# Side-chain swaps in a minibinder against a DjlA N-terminal domain-containing protein

The binder covers a largely helical surface of its target, a bacterial co-chaperone DjlA N-terminal domain-containing protein. This surface comprises the aromatic and aliphatic face of the first helix, a later helical stretch rich in small side chains, and the C-terminal tail. The binder is a 92-residue minibinder with four helices. All structures and binding outcomes described here are computed predictions, not measurements.

Target sequence: MLDKFVAWAKDTAGTLATQVRKYRNRDFLEAAIAGCAMVAAADGVIAPEEKRKMMGFISHNDALKHFDAAEAIALFEKYAGHFQFDPLIGKGECLKAIAPLRKRPEEARLMVLVCCAIGTADGCFDANEKQAVREICAALEQNPKDFNL

Starting binder sequence: SPDAEIVVREFAGLSRDQQVEVLQIFAFGLAYLGVDTASSRDSPEEFERKTREMDVLSAAARVARDPGSTEAERLRALRALYEVFEEMMAAQ

This is the structural model for those sequences.
Amino acid sequence: MLDKFVAWAKDTAGTLATQVRKYRNRDFLEAAIAGCAMVAAADGVIAPEEKRKMMGFISHNDALKHFDAAEAIALFEKYAGHFQFDPLIGKGECLKAIAPLRKRPEEARLMVLVCCAIGTADGCFDANEKQAVREICAALEQNPKDFNL
Amino acid sequence: SPDAEIVVREFAGLSRDQQVEVLQIFAFGLAYLGVDTASSRDSPEEFERKTREMDVLSAAARVARDPGSTEAERLRALRALYEVFEEMMAAQ
Repeated sequence: MLDKFVAWAKDTAGTLATQVRKYRNRDFLEAAIAGCAMVAAADGVIAPEEKRKMMGFISHNDALKHFDAAEAIALFEKYAGHFQFDPLIGKGECLKAIAPLRKRPEEARLMVLVCCAIGTADGCFDANEKQAVREICAALEQNPKDFNL
Repeated sequence: SPDAEIVVREFAGLSRDQQVEVLQIFAFGLAYLGVDTASSRDSPEEFERKTREMDVLSAAARVARDPGSTEAERLRALRALYEVFEEMMAAQ
């Protein structure tokens, strides 16, 4: 019985990965990674240990496996570095990377969905992380209630 | 539920690393489904149910990531995930 349940979970995660594969462009990858960085740093900075945990999570997450892992890690390190330097600059750089998806509502919705699903499954989705995603929604003209926010 | 007891018993037979992997896969699949089915048209009751479900998923994921988690904690996390699964399936 457990094996059927695990198979269901893998098929469900595969659905998200299939949707993400439709948008194999640099703008989508960069926005998704910047969004993950914003959520990870919701209380201001990404500690070195948190940075390592998120890079491992990005590398093993089925939703992001279809991108070049080295490129995804390099992008995450870039955005995490901005937070390490200055939290206000870090947030501004992430929102700037996300902003191009505003004109592509389907990609914008999918990027927000990825941030929510990853944040929840990472076990770090409290009030601060939820507020970070609400700010992403505002930048992308997405309704937070469509994500249970 | 009787099915939850079977699933938990089979899970208890796994190694720690296998248990962690199952919790992570399950939490991710449920989190995706929960967010993908969220709607601005949800009633207040539906919104609160989904919020509680997502909080359960996040708590189970924290147990999976905790290198100090006990087997009892992981068994409880799996049971909680399976119960959320049953709730989500019943709502569809």

Each step makes one or more swaps in the parent sequence, the best binder up to that point, and is compared with it.

## Step 1: Met54→His

Met54→His comes out far behind in the prediction. Met54, on binder helix 3, rests against target Thr120. A rigid, polar imidazole may fit there less well than a flexible thioether, but the variant has no reliably modelled complex to confirm this.

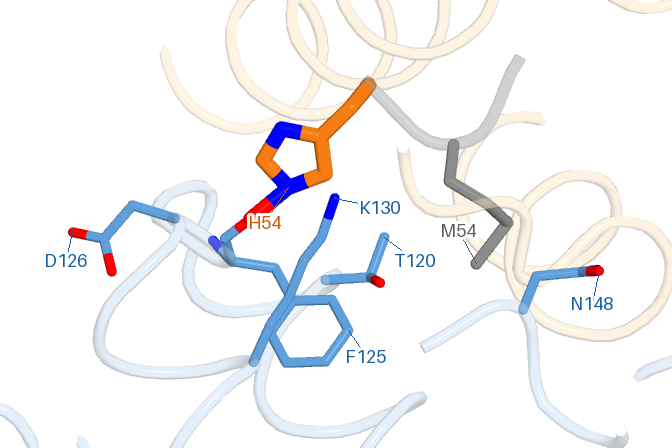
Met54→His near target Thr120, Phe125 and Lys130, with the old side chain gray, the new one orange and target residues blue. Throughout, dashed lines are the polar contacts of just the one model drawn; a bond that most other predictions lack is treated as absent in the text.

## Step 2: Val35→Ile/Phe85→Leu

With Val35→Ile/Phe85→Leu, the prediction falls far behind the parent sequence. Binder Val35 sits among target Leu113, Cys116 and Phe147, while binder Phe85 meets target Phe5 and Trp8. The variant cannot be placed with confidence. Crowding at the first site or lost aromatic surface at the second could be responsible.

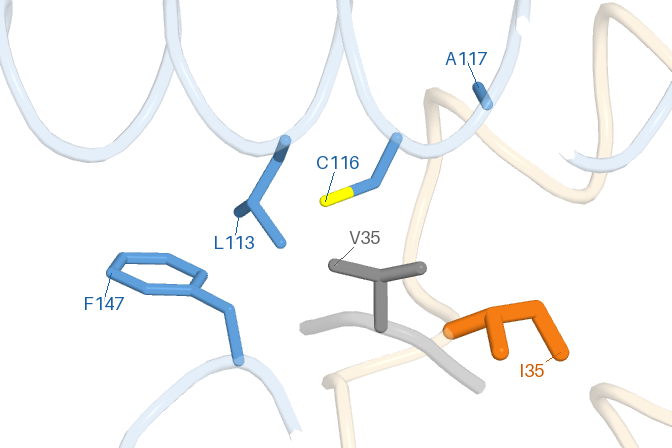
Val35→Ile among target Leu113, Cys116, Ala117 and Phe147.

## Step 3: Ser58→Ala/Tyr82→Trp

Ser58→Ala/Tyr82→Trp trails by a wide predicted margin. Binder Ser58 only grazes the target around Thr120 and Gly123, and binder Tyr82 lies against target Phe5. One swap removes a hydroxyl and the other enlarges a ring, but no dependable arrangement emerges to show which matters.

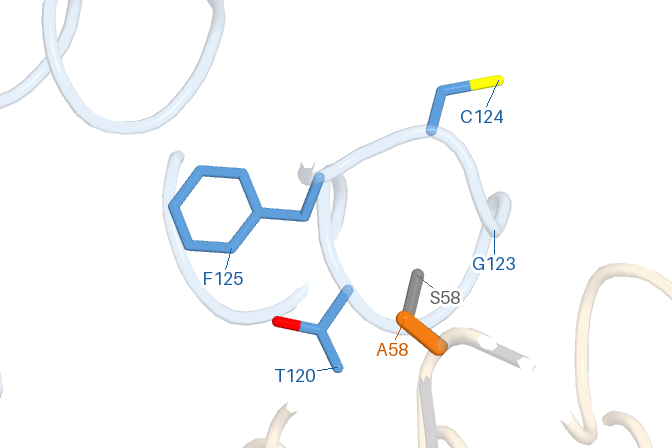
Ser58→Ala beside target Thr120, Gly123, Cys124 and Phe125.

## Step 4: Phe28→Leu/Ser40→Ala/Arg65→Gln

The prediction puts Phe28→Leu/Ser40→Ala/Arg65→Gln far behind. At binder position 28, leucine keeps target Ala13 and Ala121 but no longer reaches Leu16, Asn61 or Ala117. Binder Ala40 lacks serine's side-chain hydrogen bond to target Asp146, and binder Gln65 gives up the salt bridge to target Asp122. Contacts with target Leu113 and Arg109 also thin out, so several losses may contribute.

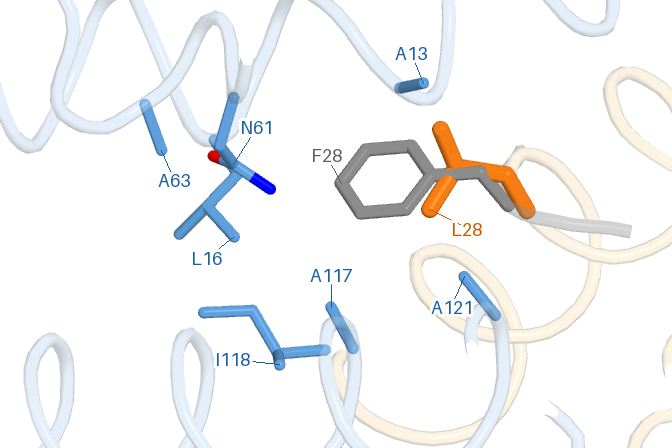
Phe28→Leu near target Ala13, Leu16, Asn61, Ala117 and Ala121.

## Step 5: Phe26→Met

Phe26→Met comes out ahead in the prediction and is carried forward. On binder helix 2, phenylalanine touches target Phe5 and Trp8; methionine keeps Phe5 and trades Trp8 for Val6 and Ala9. Binder Val7 also gains contact with target Leu2. A flexible chain plausibly follows the target's first helix more closely than a broad ring does.

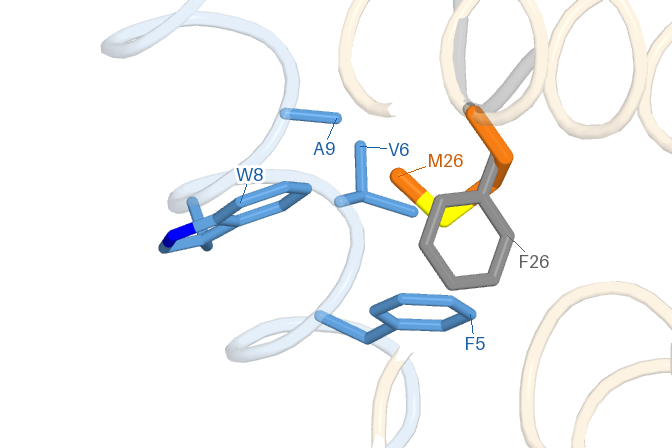
Phe26→Met beside target Phe5, Val6, Trp8 and Ala9.

## Step 6: Ser39→His/Ala61→Thr

Ser39→His/Ala61→Thr lands far behind the new parent sequence in the prediction. Ser39, in a binder loop, brushes target Lys145 and Asp146, while binder Ala61 sits against target Ala121. A branched threonine may crowd that alanine pair, though the variant's placement is uncertain and the histidine could also contribute.

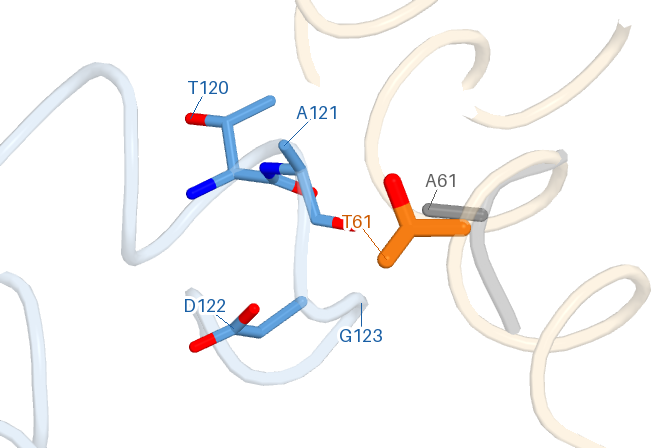
Ala61→Thr overlaid on the parent's pose, near target Thr120, Ala121 and Asp122.

## Step 7: Phe11→Val/Leu30→Phe

Phe11→Val/Leu30→Phe is predicted to finish far behind. Binder Phe11 makes only glancing contact with target Leu2, whereas binder Leu30 leans on target Trp8. No trustworthy complex is obtained. The added ring may not fit beside the tryptophan, or shrinking position 11 may disturb the binder's own packing.

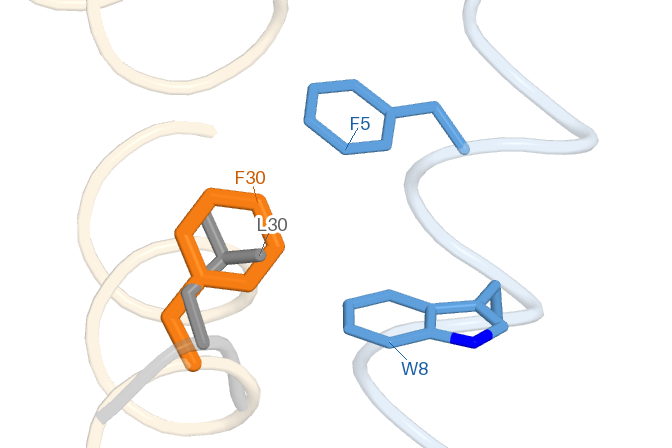
Leu30→Phe overlaid on the parent's pose, beside target Phe5 and Trp8.

## Step 8: Tyr32→His/Arg62→Leu/Phe85→Val

Together, Tyr32→His/Arg62→Leu/Phe85→Val fall far behind in the prediction. Binder Tyr32 lies across target Thr12, Thr15, Leu16 and Leu113 and hydrogen-bonds to Gln19. Binder Arg62 bonds to the backbone of target Gly123, and binder Phe85 covers target Phe5 and Trp8. Shorter replacements could forfeit these contacts, but the variant's position remains unresolved.

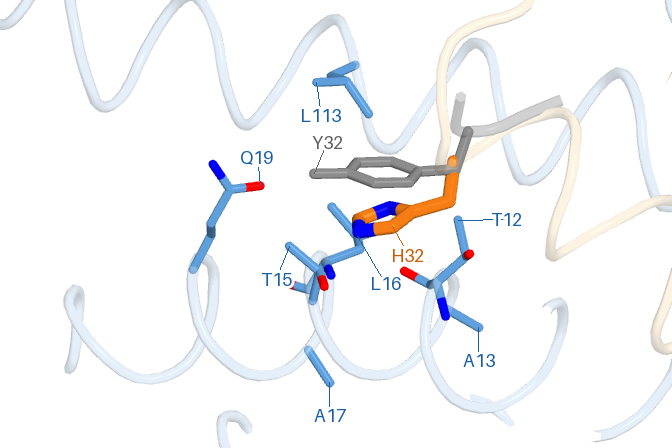
Tyr32→His overlaid on the parent's pose, near target Thr12, Leu16 and Gln19.

## Step 9: Phe47→Asn/Lys50→Asp

Phe47→Asn/Lys50→Asp leaves the design far behind in the prediction. Binder Phe47 rests on Asn148 and Leu149 of the target's tail, which binder Lys50 scarcely reaches. Lost hydrophobic cover is a plausible cause, as is added negative charge near the target's C-terminus, although the variant yields no convincing complex.

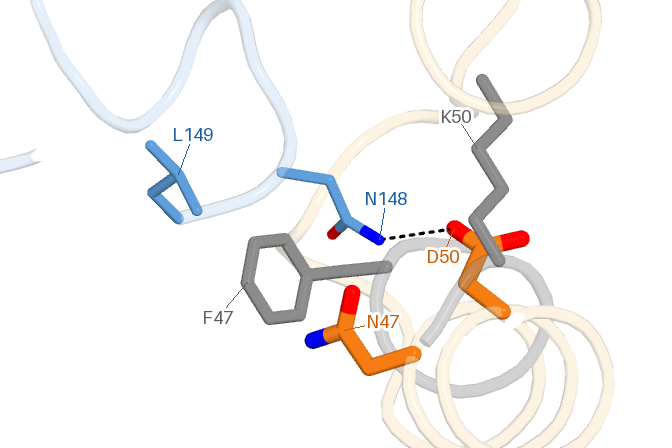
Phe47→Asn/Lys50→Asp beside target Asn148 and Leu149.

## Step 10: Glu10→Leu

The single swap Glu10→Leu comes out far behind in the prediction. Glu10, on binder helix 1, lies against target Met1 and Leu2 and hydrogen-bonds to their backbone. Leucine's side chain cannot make such bonds, and the variant has no well-defined placement, suggesting that this polar contact helps anchor the target's N-terminus.

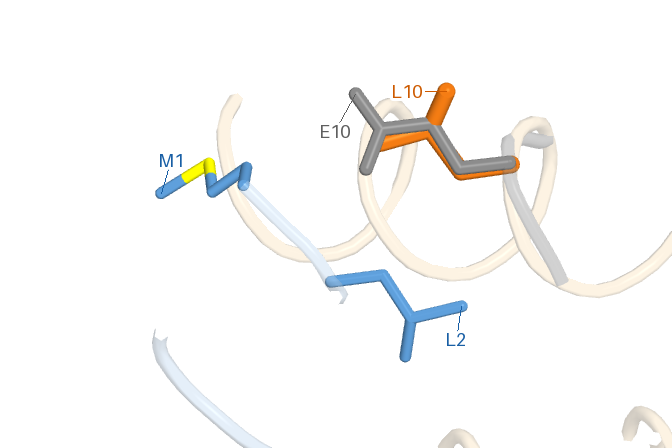
Glu10→Leu overlaid on the parent's pose, beside target Met1 and Leu2.

## Step 11: Tyr82→Arg

Tyr82→Arg drops far behind in the prediction. The arginine on binder helix 4 still touches target Phe5, but other binder residues lose contacts with target Leu2 and Leu113 and a backbone hydrogen bond to Asn148. A charged group probably partners the phenyl ring less well here and may shift how the binder sits.

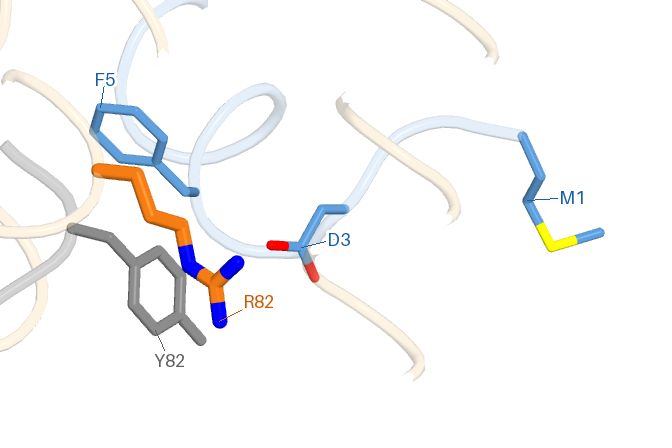
Tyr82→Arg near target Met1, Asp3 and Phe5.

## Step 12: Asp3→Glu/Phe28→Tyr/Phe85→Tyr

Asp3→Glu/Phe28→Tyr/Phe85→Tyr comes out behind in the prediction. Binder positions 3 and 85 keep their partners, but Tyr28 loses target Leu16, and binder Ile25 loses target Ala9. The added hydroxyl may sit poorly in the mostly nonpolar pocket around position 28, though that swap is not tested alone.

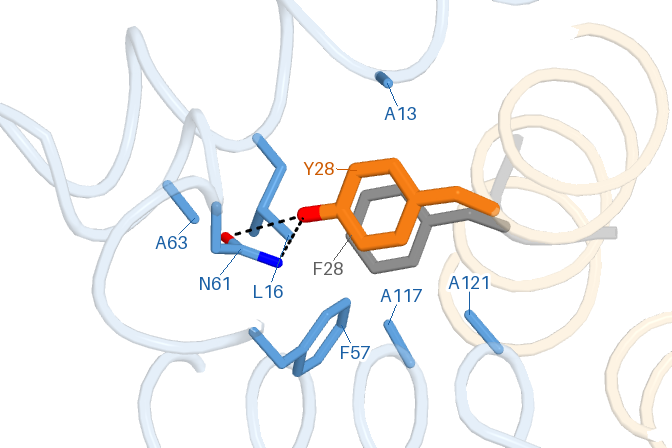
Phe28→Tyr among target Ala13, Leu16, Phe57, Ala117 and Ala121.

## Step 13: Ser39→Thr/Arg62→Gln

The prediction places Ser39→Thr/Arg62→Gln behind the parent sequence. Binder Thr39 stays peripheral, and Gln62 preserves arginine's contacts with target Gly123, so the local contacts do not explain the result. Elsewhere, backbone hydrogen bonds to target Arg109 and Asn148 disappear, along with a contact to Leu2.

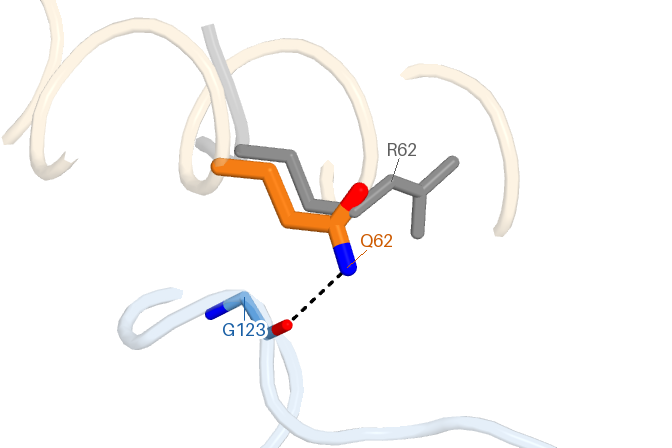
Arg62→Gln beside target Gly123.

## Step 14: Leu33→Tyr/Arg65→His

Leu33→Tyr/Arg65→His moves ahead in the prediction, and both swaps join the parent sequence. Binder Tyr33 keeps leucine's contact with target Trp8 and extends to Thr12. Binder His65 still touches target Asp122, while its hydrogen bond moves from that residue's backbone to that of Ala121. It also removes arginine's positive charge from beside target Lys53. Wider packing, reduced repulsion or both may account for the gain.

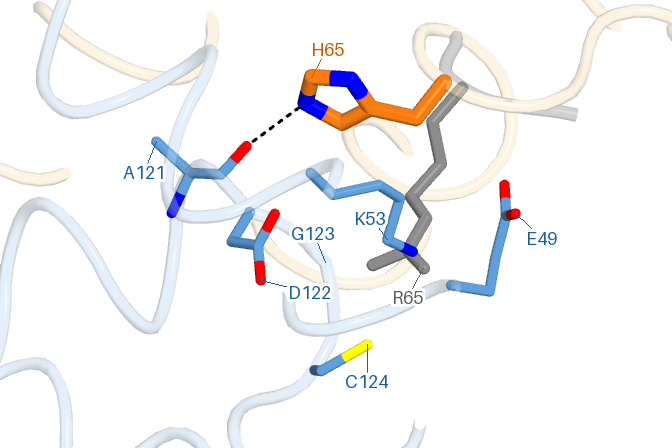
Arg65→His near target Lys53, Ala121 and Asp122.

## Step 15: Ala61→Tyr/Arg62→Gln

With Ala61→Tyr/Arg62→Gln, the design ends far behind in the prediction. Binder Tyr61 adds packing and a hydrogen bond to target Asp122, and binder Gln62 retains only the hydrogen bond to target Gly123. Contacts with target Leu16, Lys145 and Asn148 are lost elsewhere. The large ring may wedge the partners apart, although Gln62 also features in the setback of step 13.

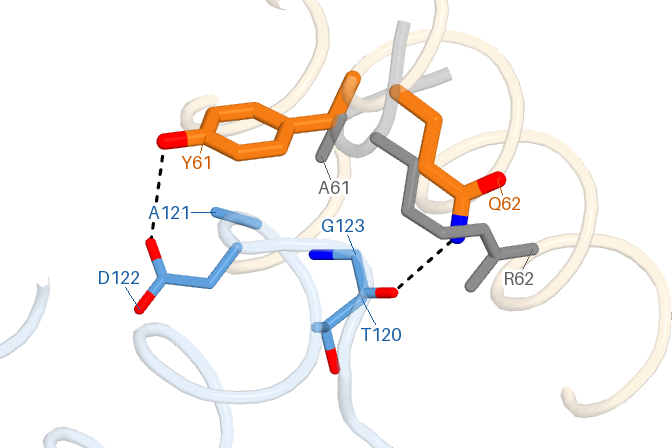
Ala61→Tyr/Arg62→Gln beside target Thr120, Ala121, Asp122 and Gly123.

## Step 16: Tyr82→Val/Met89→Ile

Tyr82→Val/Met89→Ile lags far behind in the prediction. On binder helix 4, Tyr82 reaches target Phe5 and Met89 reaches target Trp8, whereas neither replacement holds a consistent contact. Interactions with target Arg109 and the tail also diminish. These β-branched side chains appear too short to span the gap.

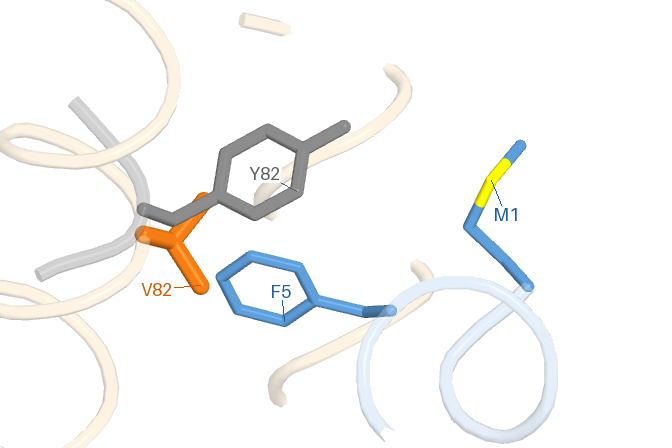
Tyr82→Val near target Met1 and Phe5.

## Step 17: Met26→Ala/Leu57→Ile/Leu78→Ile

Met26→Ala/Leu57→Ile/Leu78→Ile comes out ahead in the prediction, and all three swaps are kept. Binder Ala26 retains only target Phe5, which binder Leu30 now also touches. Binder Ile57 settles against target Thr120, which leucine merely skimmed, while position 78 stays marginal and binder Ser58 loses a hydrogen bond to target Gly123. Closer seating of the helices could explain the gain, but no single swap can be credited.

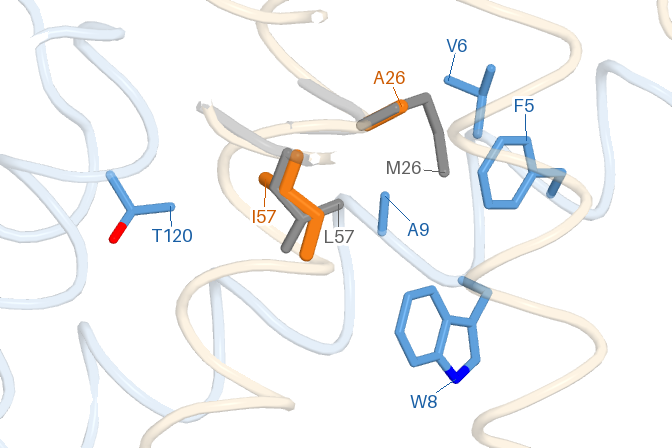
Met26→Ala/Leu57→Ile with target Phe5, Val6, Trp8, Ala9 and Thr120.

## Phe26→Ala/Leu33→Tyr/Leu57→Ile/Arg65→His/Leu78→Ile

The design from step 17 is the best overall. It carries these five net swaps, has a confidently modelled interface and comes out far ahead of the start in the prediction.

Final binder sequence: SPDAEIVVREFAGLSRDQQVEVLQIAAFGLAYYGVDTASSRDSPEEFERKTREMDVISAAARVAHDPGSTEAERLRAIRALYEVFEEMMAAQ

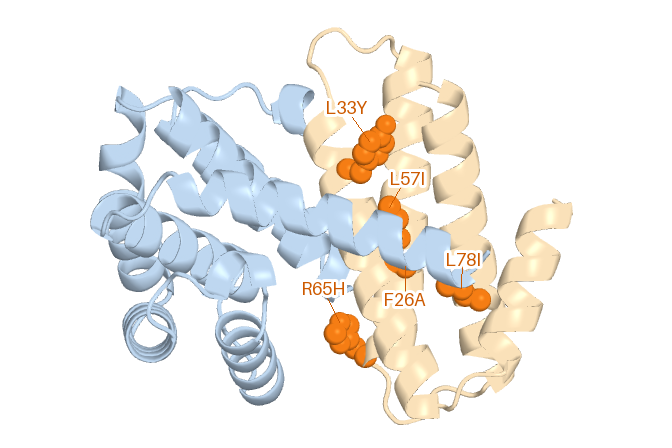
The whole final complex, with the target pale blue, the binder pale orange and side chains that differ from the start as orange spheres.

## What the predictions favor

Along the target's first helix, the predictions favor broad hydrophobic cover of Phe5 and Trp8, supplied by binder Leu30, Tyr33, Tyr82, Phe85 and Met89, with something smaller than phenylalanine at position 26. Binder Phe28 suits the nonpolar pocket between target helices, and Tyr32 combines ring packing with a hydrogen bond. Against the later target helix, the favored binder residues are compact at Val35 and Ala61 and nonpolar at Met54 and Ile57.

Polar contacts secure the edges: binder Glu10 at the target's N-terminus, binder Asp36 and Asp55 opposite target Arg109 and Lys130, and binder Ser40 and Thr51 along the tail, which Phe47 also covers. The predictions argue against histidine at binder position 54, leucine at 10 and arginine at 82. Less directly, because the swaps come in groups, they discourage altering Phe28, enlarging Ala61, replacing Arg62, shortening the contact residues of helix 4 and placing positive charge beside target Lys53.